Scientist: An arginine projects from one of the target's helices, between a patch of alanines and a loop bearing a tryptophan. The protein is "Sensors of blue-light using FAD" from Actinomycetes, possibly just one domain.

Target: MRMEPGMTHSLMYSSAAAFALDDREVAALLADSRRRNAENGVTGMLVYIRVDDERCAFLQVLEGPEASVEQTYARIAGDELHTDLTVLSRGPVAQRRFAGWSMRFAALPGDDLLDASGRGDADPFQLLRDGAAMERVLAALGAE

Starting minibinder: NKLEERIEDMKEIVQDFIDDSKGFSKEEILKEILEMHEDFRQLFSEFEDDHLIEVLKFALKKLQ

How do they meet?

Colleague: The binder's first two helices lie around that arginine, target Arg34, while its third stays clear. All structures and binding effects here are computed, not measured.

Scientist: Take binder mutant Phe24Glu+Glu35Tyr. Loop residue Phe24 rests on target Ala38 and Glu39; Glu35, in helix 2, touches target Trp101 and salt-bridges Arg34.

Colleague: Predicted affinity decreases sharply. Glu24 pairs with target Arg35, and Tyr35 lies against Arg34 and Trp101. Neither apparently replaces the lost ring or carboxylate.

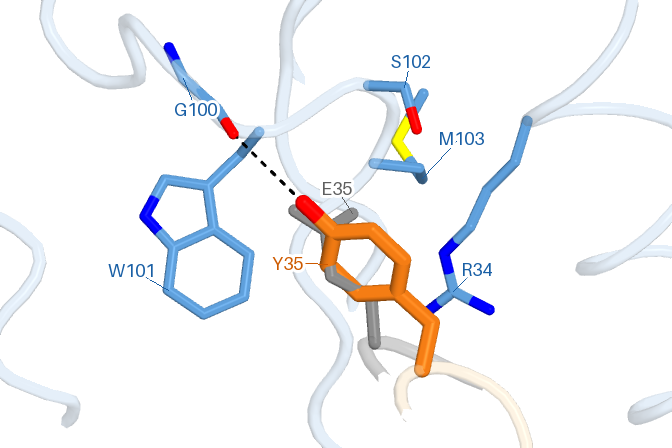
Glu35Tyr, old side chain gray and new orange, with target residues including Arg34 and Trp101 in blue. These views use one predicted model apiece and draw its polar contacts as dashes; only those that persist from model to model count as bonds in the text.

Scientist: Ser21Thr+Glu28Gln? Loop residue Ser21 grazes target Arg35; Glu28, in helix 2, has no steady partner.

Colleague: This is a better predicted binder and becomes the parent for further substitutions. Thr21 packs against target Arg35, Gln28 brushes target Ala38, and binder Glu32 gains a salt bridge to Arg34. Either substitution could be responsible.

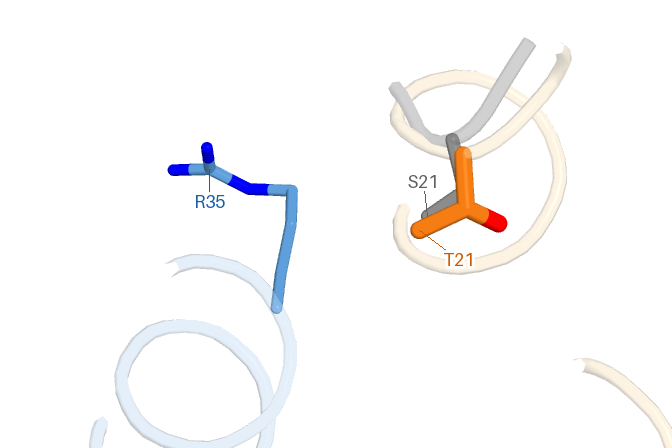
Ser21Thr beside target Arg35.

Scientist: Val14Ile+Glu32Asn? Val14, in helix 1, is off the interface; Glu32 bonds to target Arg34 and Ser102.

Colleague: The pair is predicted to be harmless, without benefit, so the parent stays. Asn32 touches Arg34 and keeps the Ser102 hydrogen bond, suggesting that charge is dispensable here.

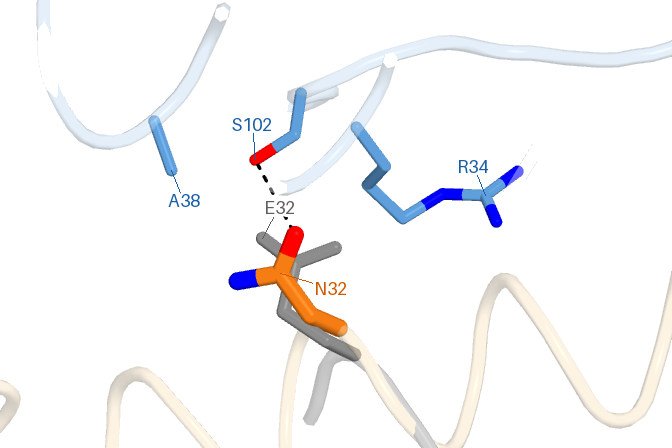
Glu32Asn with target Arg34 and Ser102.

Scientist: What about Phe17Ile+Lys31Leu+Leu43Phe? Phe17 covers target Ala31 and Arg35, Lys31 hydrogen-bonds to target Gly100's backbone, and Leu43 nestles among target Asp23, Val26, Ala27, Tyr48 and Phe105.

Colleague: It is far less likely to bind, by the model, with no reliable placement. Phenylalanine may crowd the leucine's niche, but the substitutions cannot be separated.

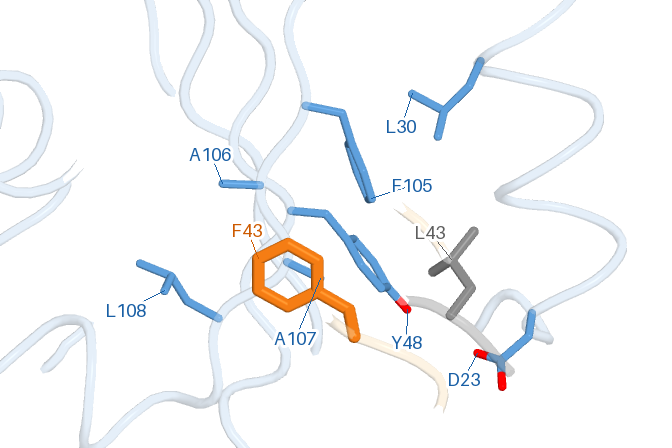
Leu43Phe overlaid on the parent's pose, near target Tyr48 and Phe105.

Scientist: Glu32Asn+Leu34Glu? Glu32 again starts against target Arg34 and Ser102; Leu34, also in helix 2, has no steady partner.

Colleague: The modelled interface deteriorates badly. Asn32 only skims those residues, and binder Phe17 and Phe44 lose alanine contacts. Since Asn32 is tolerated alongside Val14Ile, suspicion falls on Leu34Glu, whose charge may disturb the binder's core.

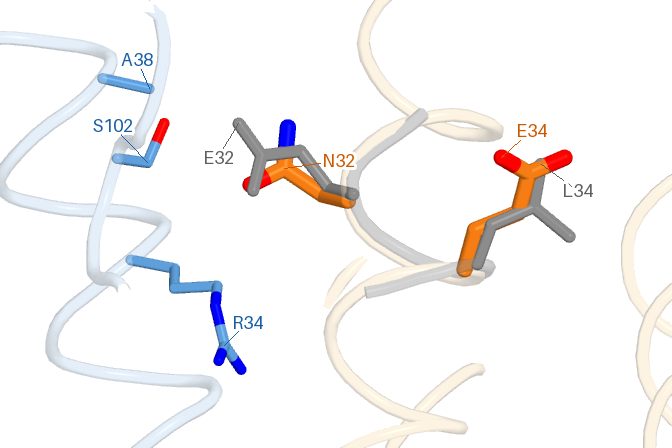
Glu32Asn+Leu34Glu with target Arg34, Ala38 and Ser102.

Scientist: Met10Ser+Ser25Thr+Ile53Leu? These sit in helix 1, a loop and helix 3, none steadily touching the target.

Colleague: Predicted affinity increases, and all three carry forward. They remain off the interface, while binder Lys31 and Glu35 gain packing on target Gly100 and Arg34, and binder Glu32 loses its salt bridge. The contacts offer no clear explanation.

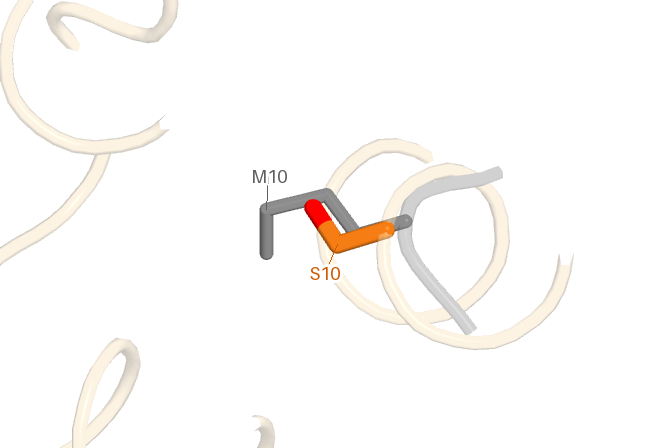
Met10Ser, with no target residue close enough to draw.

Scientist: Ile13Ala+Glu35Lys+Phe40Ser? Ile13 covers target Arg24, Ala27 and Ala28, Phe40 shares Ala27, and Glu35 holds target Arg34 and the Ser102 and Met103 backbone.

Colleague: That makes a much poorer predicted binder, with no dependable pose. Plausibly, the smaller side chains uncover the alanines while lysine repels Arg34.

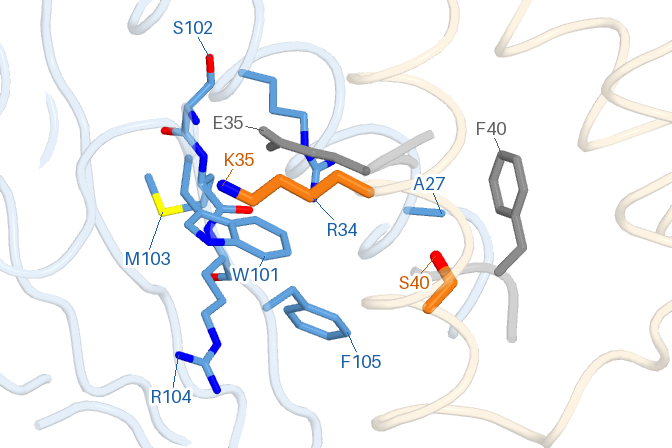
Glu35Lys+Phe40Ser overlaid on the parent's pose, with target Ala27 and Arg34.

Scientist: And Glu35Arg+Gln42Met? Glu35 pairs with target Arg34; Gln42 hydrogen-bonds to the target strand's backbone at Phe105 and Ala107.

Colleague: Predicted affinity decreases steeply. The binder docks differently, with Arg35 bonding to target Phe105's backbone near positively charged Arg104, and Met42 on target Pro109. The original polar pair probably helps position helix 2.

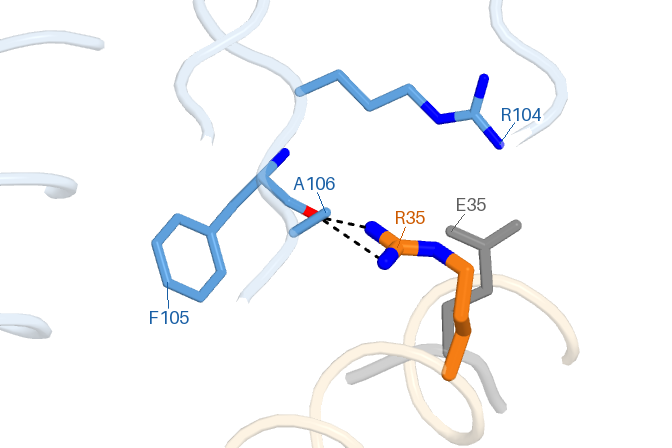
Glu35Arg near target Arg104 and Phe105, with the parent overlaid on the new pose.

Scientist: Gln28Glu+Glu32Pro+Arg41Lys? Of these helix 2 residues, only Glu32 has a steady partner, target Ser102.

Colleague: Together they are predicted to be very harmful, and no convincing complex emerges. Proline lacks a backbone hydrogen-bond donor and probably disrupts the helix.

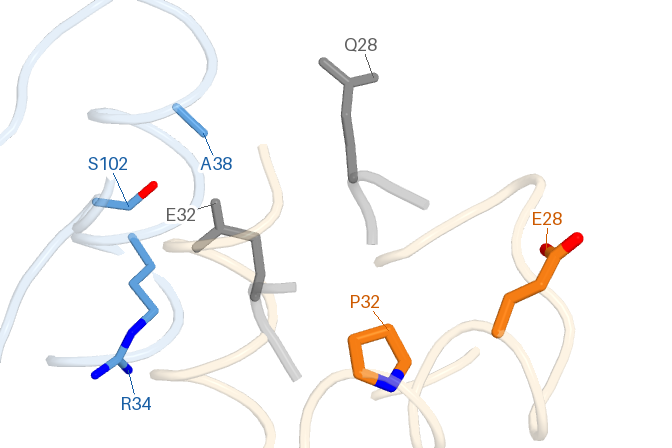
Gln28Glu+Glu32Pro overlaid on the parent's pose, with target Arg34, Ala38 and Ser102.

Scientist: Arg6Lys+Leu43Tyr? Arg6, in helix 1, grazes target Asp23 and Arg24; Leu43 contacts target Val26, Ala27 and Phe105.

Colleague: By the model, this mutant is much less likely to bind. Its placement is uncertain, but tyrosine may fit that nonpolar niche poorly.

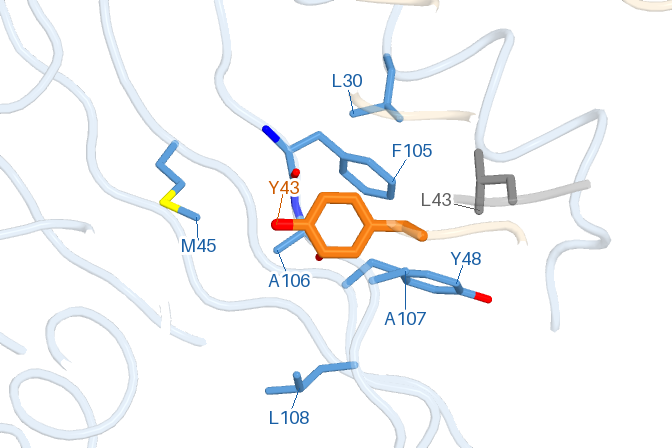
Leu43Tyr overlaid on the parent's pose, near target Tyr48 and Phe105.

Scientist: Then Arg6Asn+Leu43Ile, starting from those same contacts?

Colleague: The modelled interface deteriorates greatly. Asn6 has no steady partner, and Ile43 retains only target Phe105. Isoleucine branches nearer the backbone, so shape may matter beyond hydrophobicity, though Arg6 changes too.

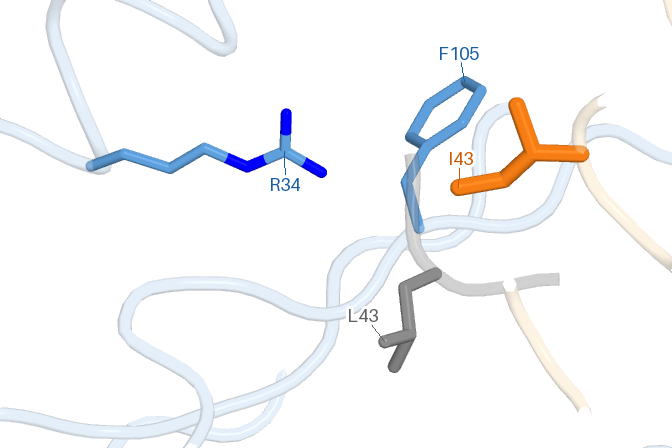
Leu43Ile with target Arg34 and Phe105, the parent overlaid on the new pose.

Scientist: Asp9Phe+Glu35Gln? Asp9, in helix 1, leans on target Arg24; Glu35 links target Arg34 to the Ser102 and Met103 backbone.

Colleague: It is a far poorer predicted binder. Phe9 still touches Arg24, but binder Glu12 loses its salt bridge there. Gln35 hydrogen-bonds to target Arg34 and Gly100 without forming an ion pair. Both arginines appear to favor acidic partners.

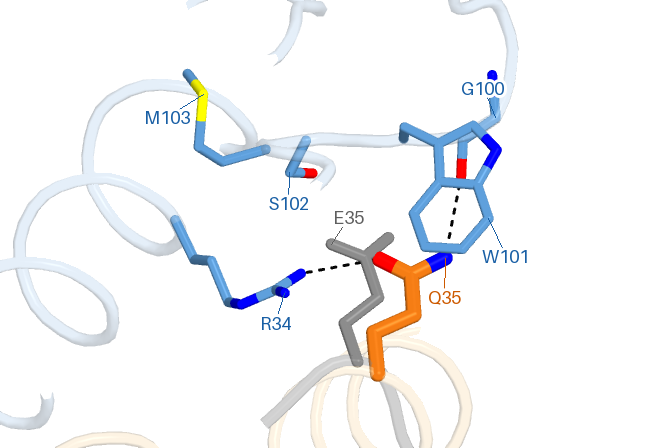
Glu35Gln with target Arg34, Gly100 and Trp101.

Scientist: Asp9Asn+Phe40Tyr? The original residues touch target Arg24 and Ala27, respectively.

Colleague: The combination is predicted to be severely harmful, leaving no trustworthy pose. Perhaps Arg24 misses the negative charge, or the added hydroxyl suits the alanine surface poorly.

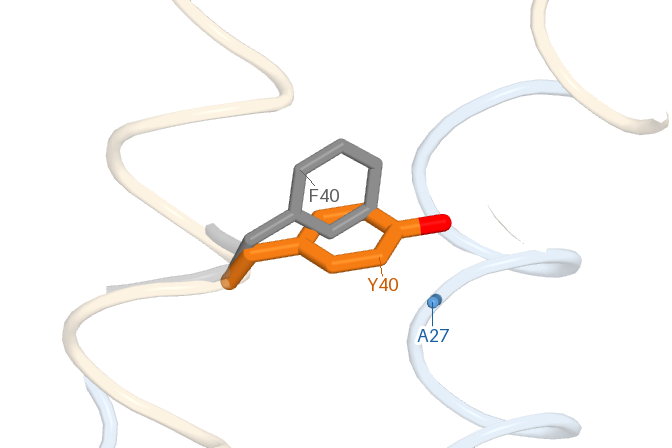
Phe40Tyr beside target Ala27.

Scientist: Ile13Lys+Glu35Ala? Ile13 lies over target Arg24, Ala27 and Ala28; Glu35 grips target Arg34 and the tryptophan loop.

Colleague: Predicted affinity decreases drastically, and docking is unresolved. Placing a positive charge beside Arg24 and removing Glu35's carboxylate could both contribute.

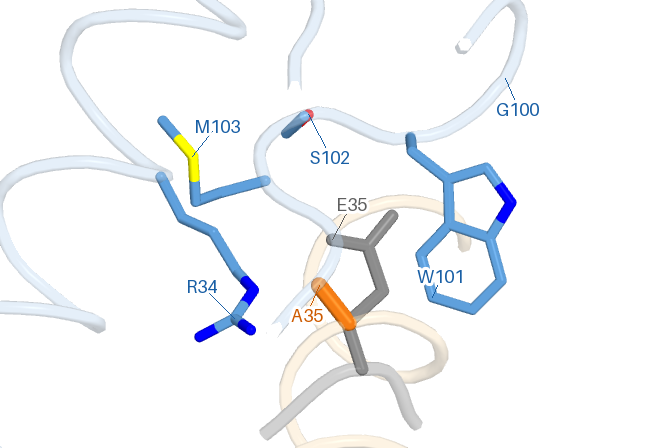
Glu35Ala overlaid on the parent's pose, with target Arg34 and Trp101.

Scientist: Glu32Val+Asp39Ala+Leu43Phe? Glu32 bonds to target Ser102, Asp39 salt-bridges target Arg34 while touching Leu30 and Phe105, and Leu43 sits against Val26, Ala27 and Phe105.

Colleague: The model finds it far less likely to bind and cannot place it reliably. Lost polar bonds and a bulky ring may jointly dislodge helix 2.

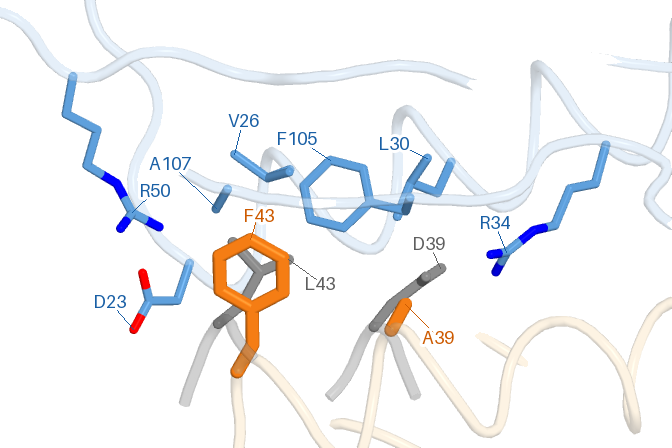
Asp39Ala+Leu43Phe with target Val26, Leu30, Arg34 and Phe105.

Scientist: How about Phe24Tyr+Lys31Ile? Phe24 meets target Ala38 and Glu39; Lys31 reaches target Gly100.

Colleague: The modelled interface deteriorates sharply. Tyr24 hydrogen-bonds to target Arg35's backbone but leaves Ala38, and Ile31 loses the loop. The new bond apparently cannot offset those losses.

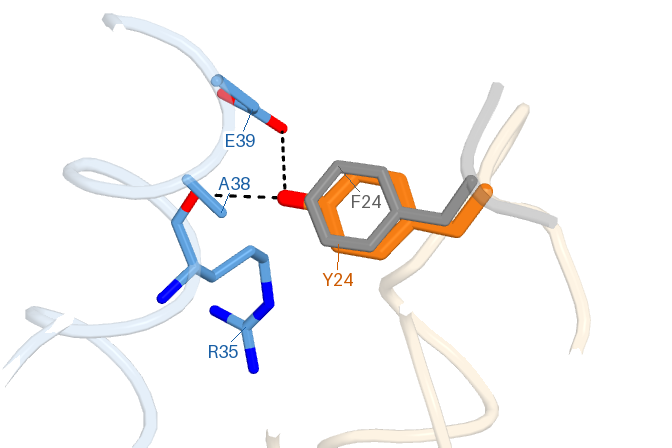
Phe24Tyr with target Arg35, Ala38 and Glu39.

Scientist: Phe40Trp+Leu43Val? Both originals touch target Ala27, with Leu43 also on Val26 and Phe105.

Colleague: A much poorer predicted binder results. The pose shifts, and neither replacement keeps steady contact. Tryptophan may be too large, valine too short, or both.

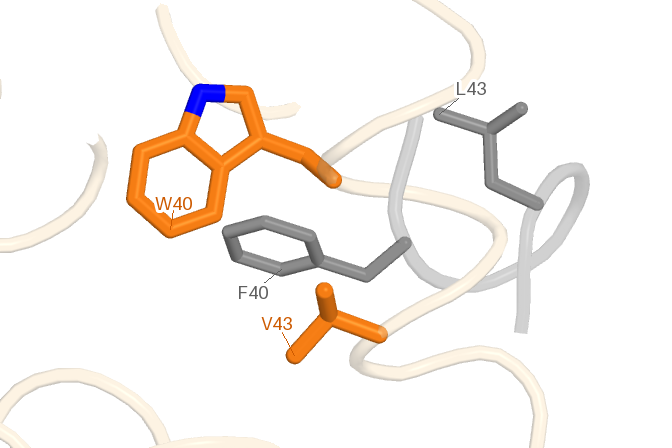
Phe40Trp+Leu43Val, the parent overlaid on the new pose, with no target residue close enough to draw.

Scientist: Phe17Met+Asp20Glu? In helix 1, Phe17 covers target Ala31 and Arg35, while Asp20 brushes target Arg35 and Glu39.

Colleague: This is predicted to be highly harmful, with no credible pose. Flexible methionine may be a poor substitute for a flat ring, although Glu20 could contribute.

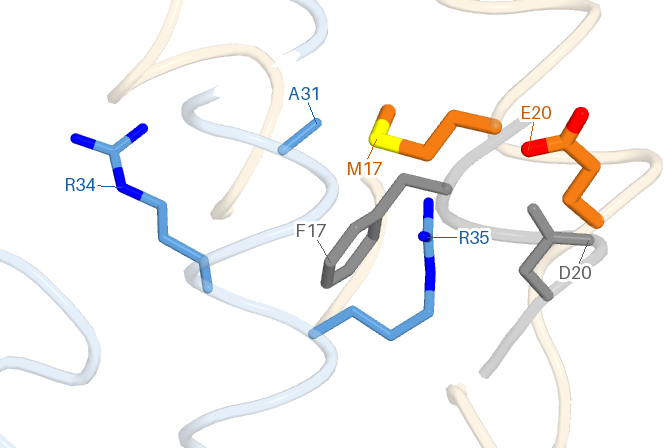
Phe17Met+Asp20Glu with target Ala31, Arg34 and Arg35.

Scientist: Thr21Ser+Asp50Lys? Thr21 rests against target Arg35; Asp50, in helix 3, is off the interface.

Colleague: The modelled interface improves, and both are kept. Ser21 only grazes Arg35, which binder Asp20 now packs against, despite the nearby like charge of target Asp32. Lys50 has no steady partner, so the contacts leave the gain unexplained, but Thr21 is evidently not essential.

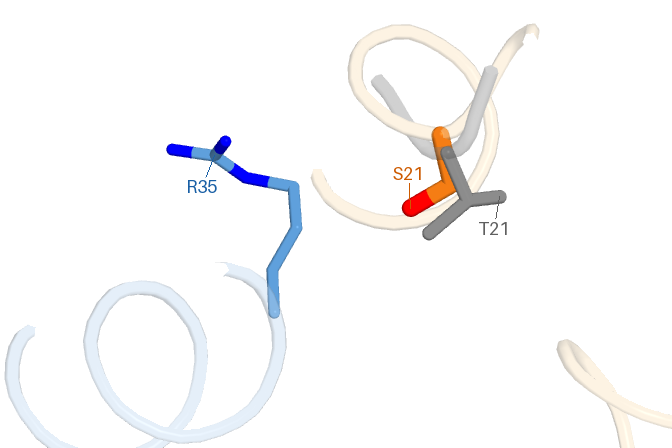
Thr21Ser beside target Arg35.

Scientist: Which design comes out best overall?

Colleague: That one, a far better predicted binder than the start, with a confidently modelled interface. It carries Met10Ser+Ser25Thr+Glu28Gln+Asp50Lys+Ile53Leu, all outside the main contacts.

Final sequence: NKLEERIEDSKEIVQDFIDDSKGFTKEQILKEILEMHEDFRQLFSEFEDKHLLEVLKFALKKLQ

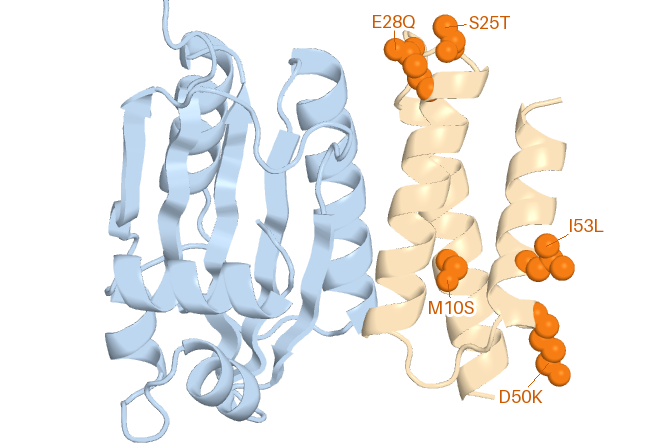
The final complex, target pale blue and binder pale orange, with side chains that differ from the start as orange spheres.

Scientist: So what does this target want from a binder?

Colleague: Every mutant combines substitutions, so individual preferences are inferences. The predictions favor acids facing the target's arginines: binder Glu35 and Asp39 at Arg34, and binder Asp9 and Glu12 at Arg24. They also favor binder Lys31 and Gln42 for hydrogen bonds to the target's backbone, while position 32 can accept asparagine.

Around these, they favor closely fitted nonpolar side chains: binder Ile13, Phe17, Phe24, Met36 and Phe40 over the target's alanines, and Leu43 against target Val26 and Phe105. They argue against replacing Glu35, reshaping Leu43 or Phe40, and putting proline in helix 2 or a charge at binder position 34. The predicted gains come from changes at the rim and beyond, with this central face intact.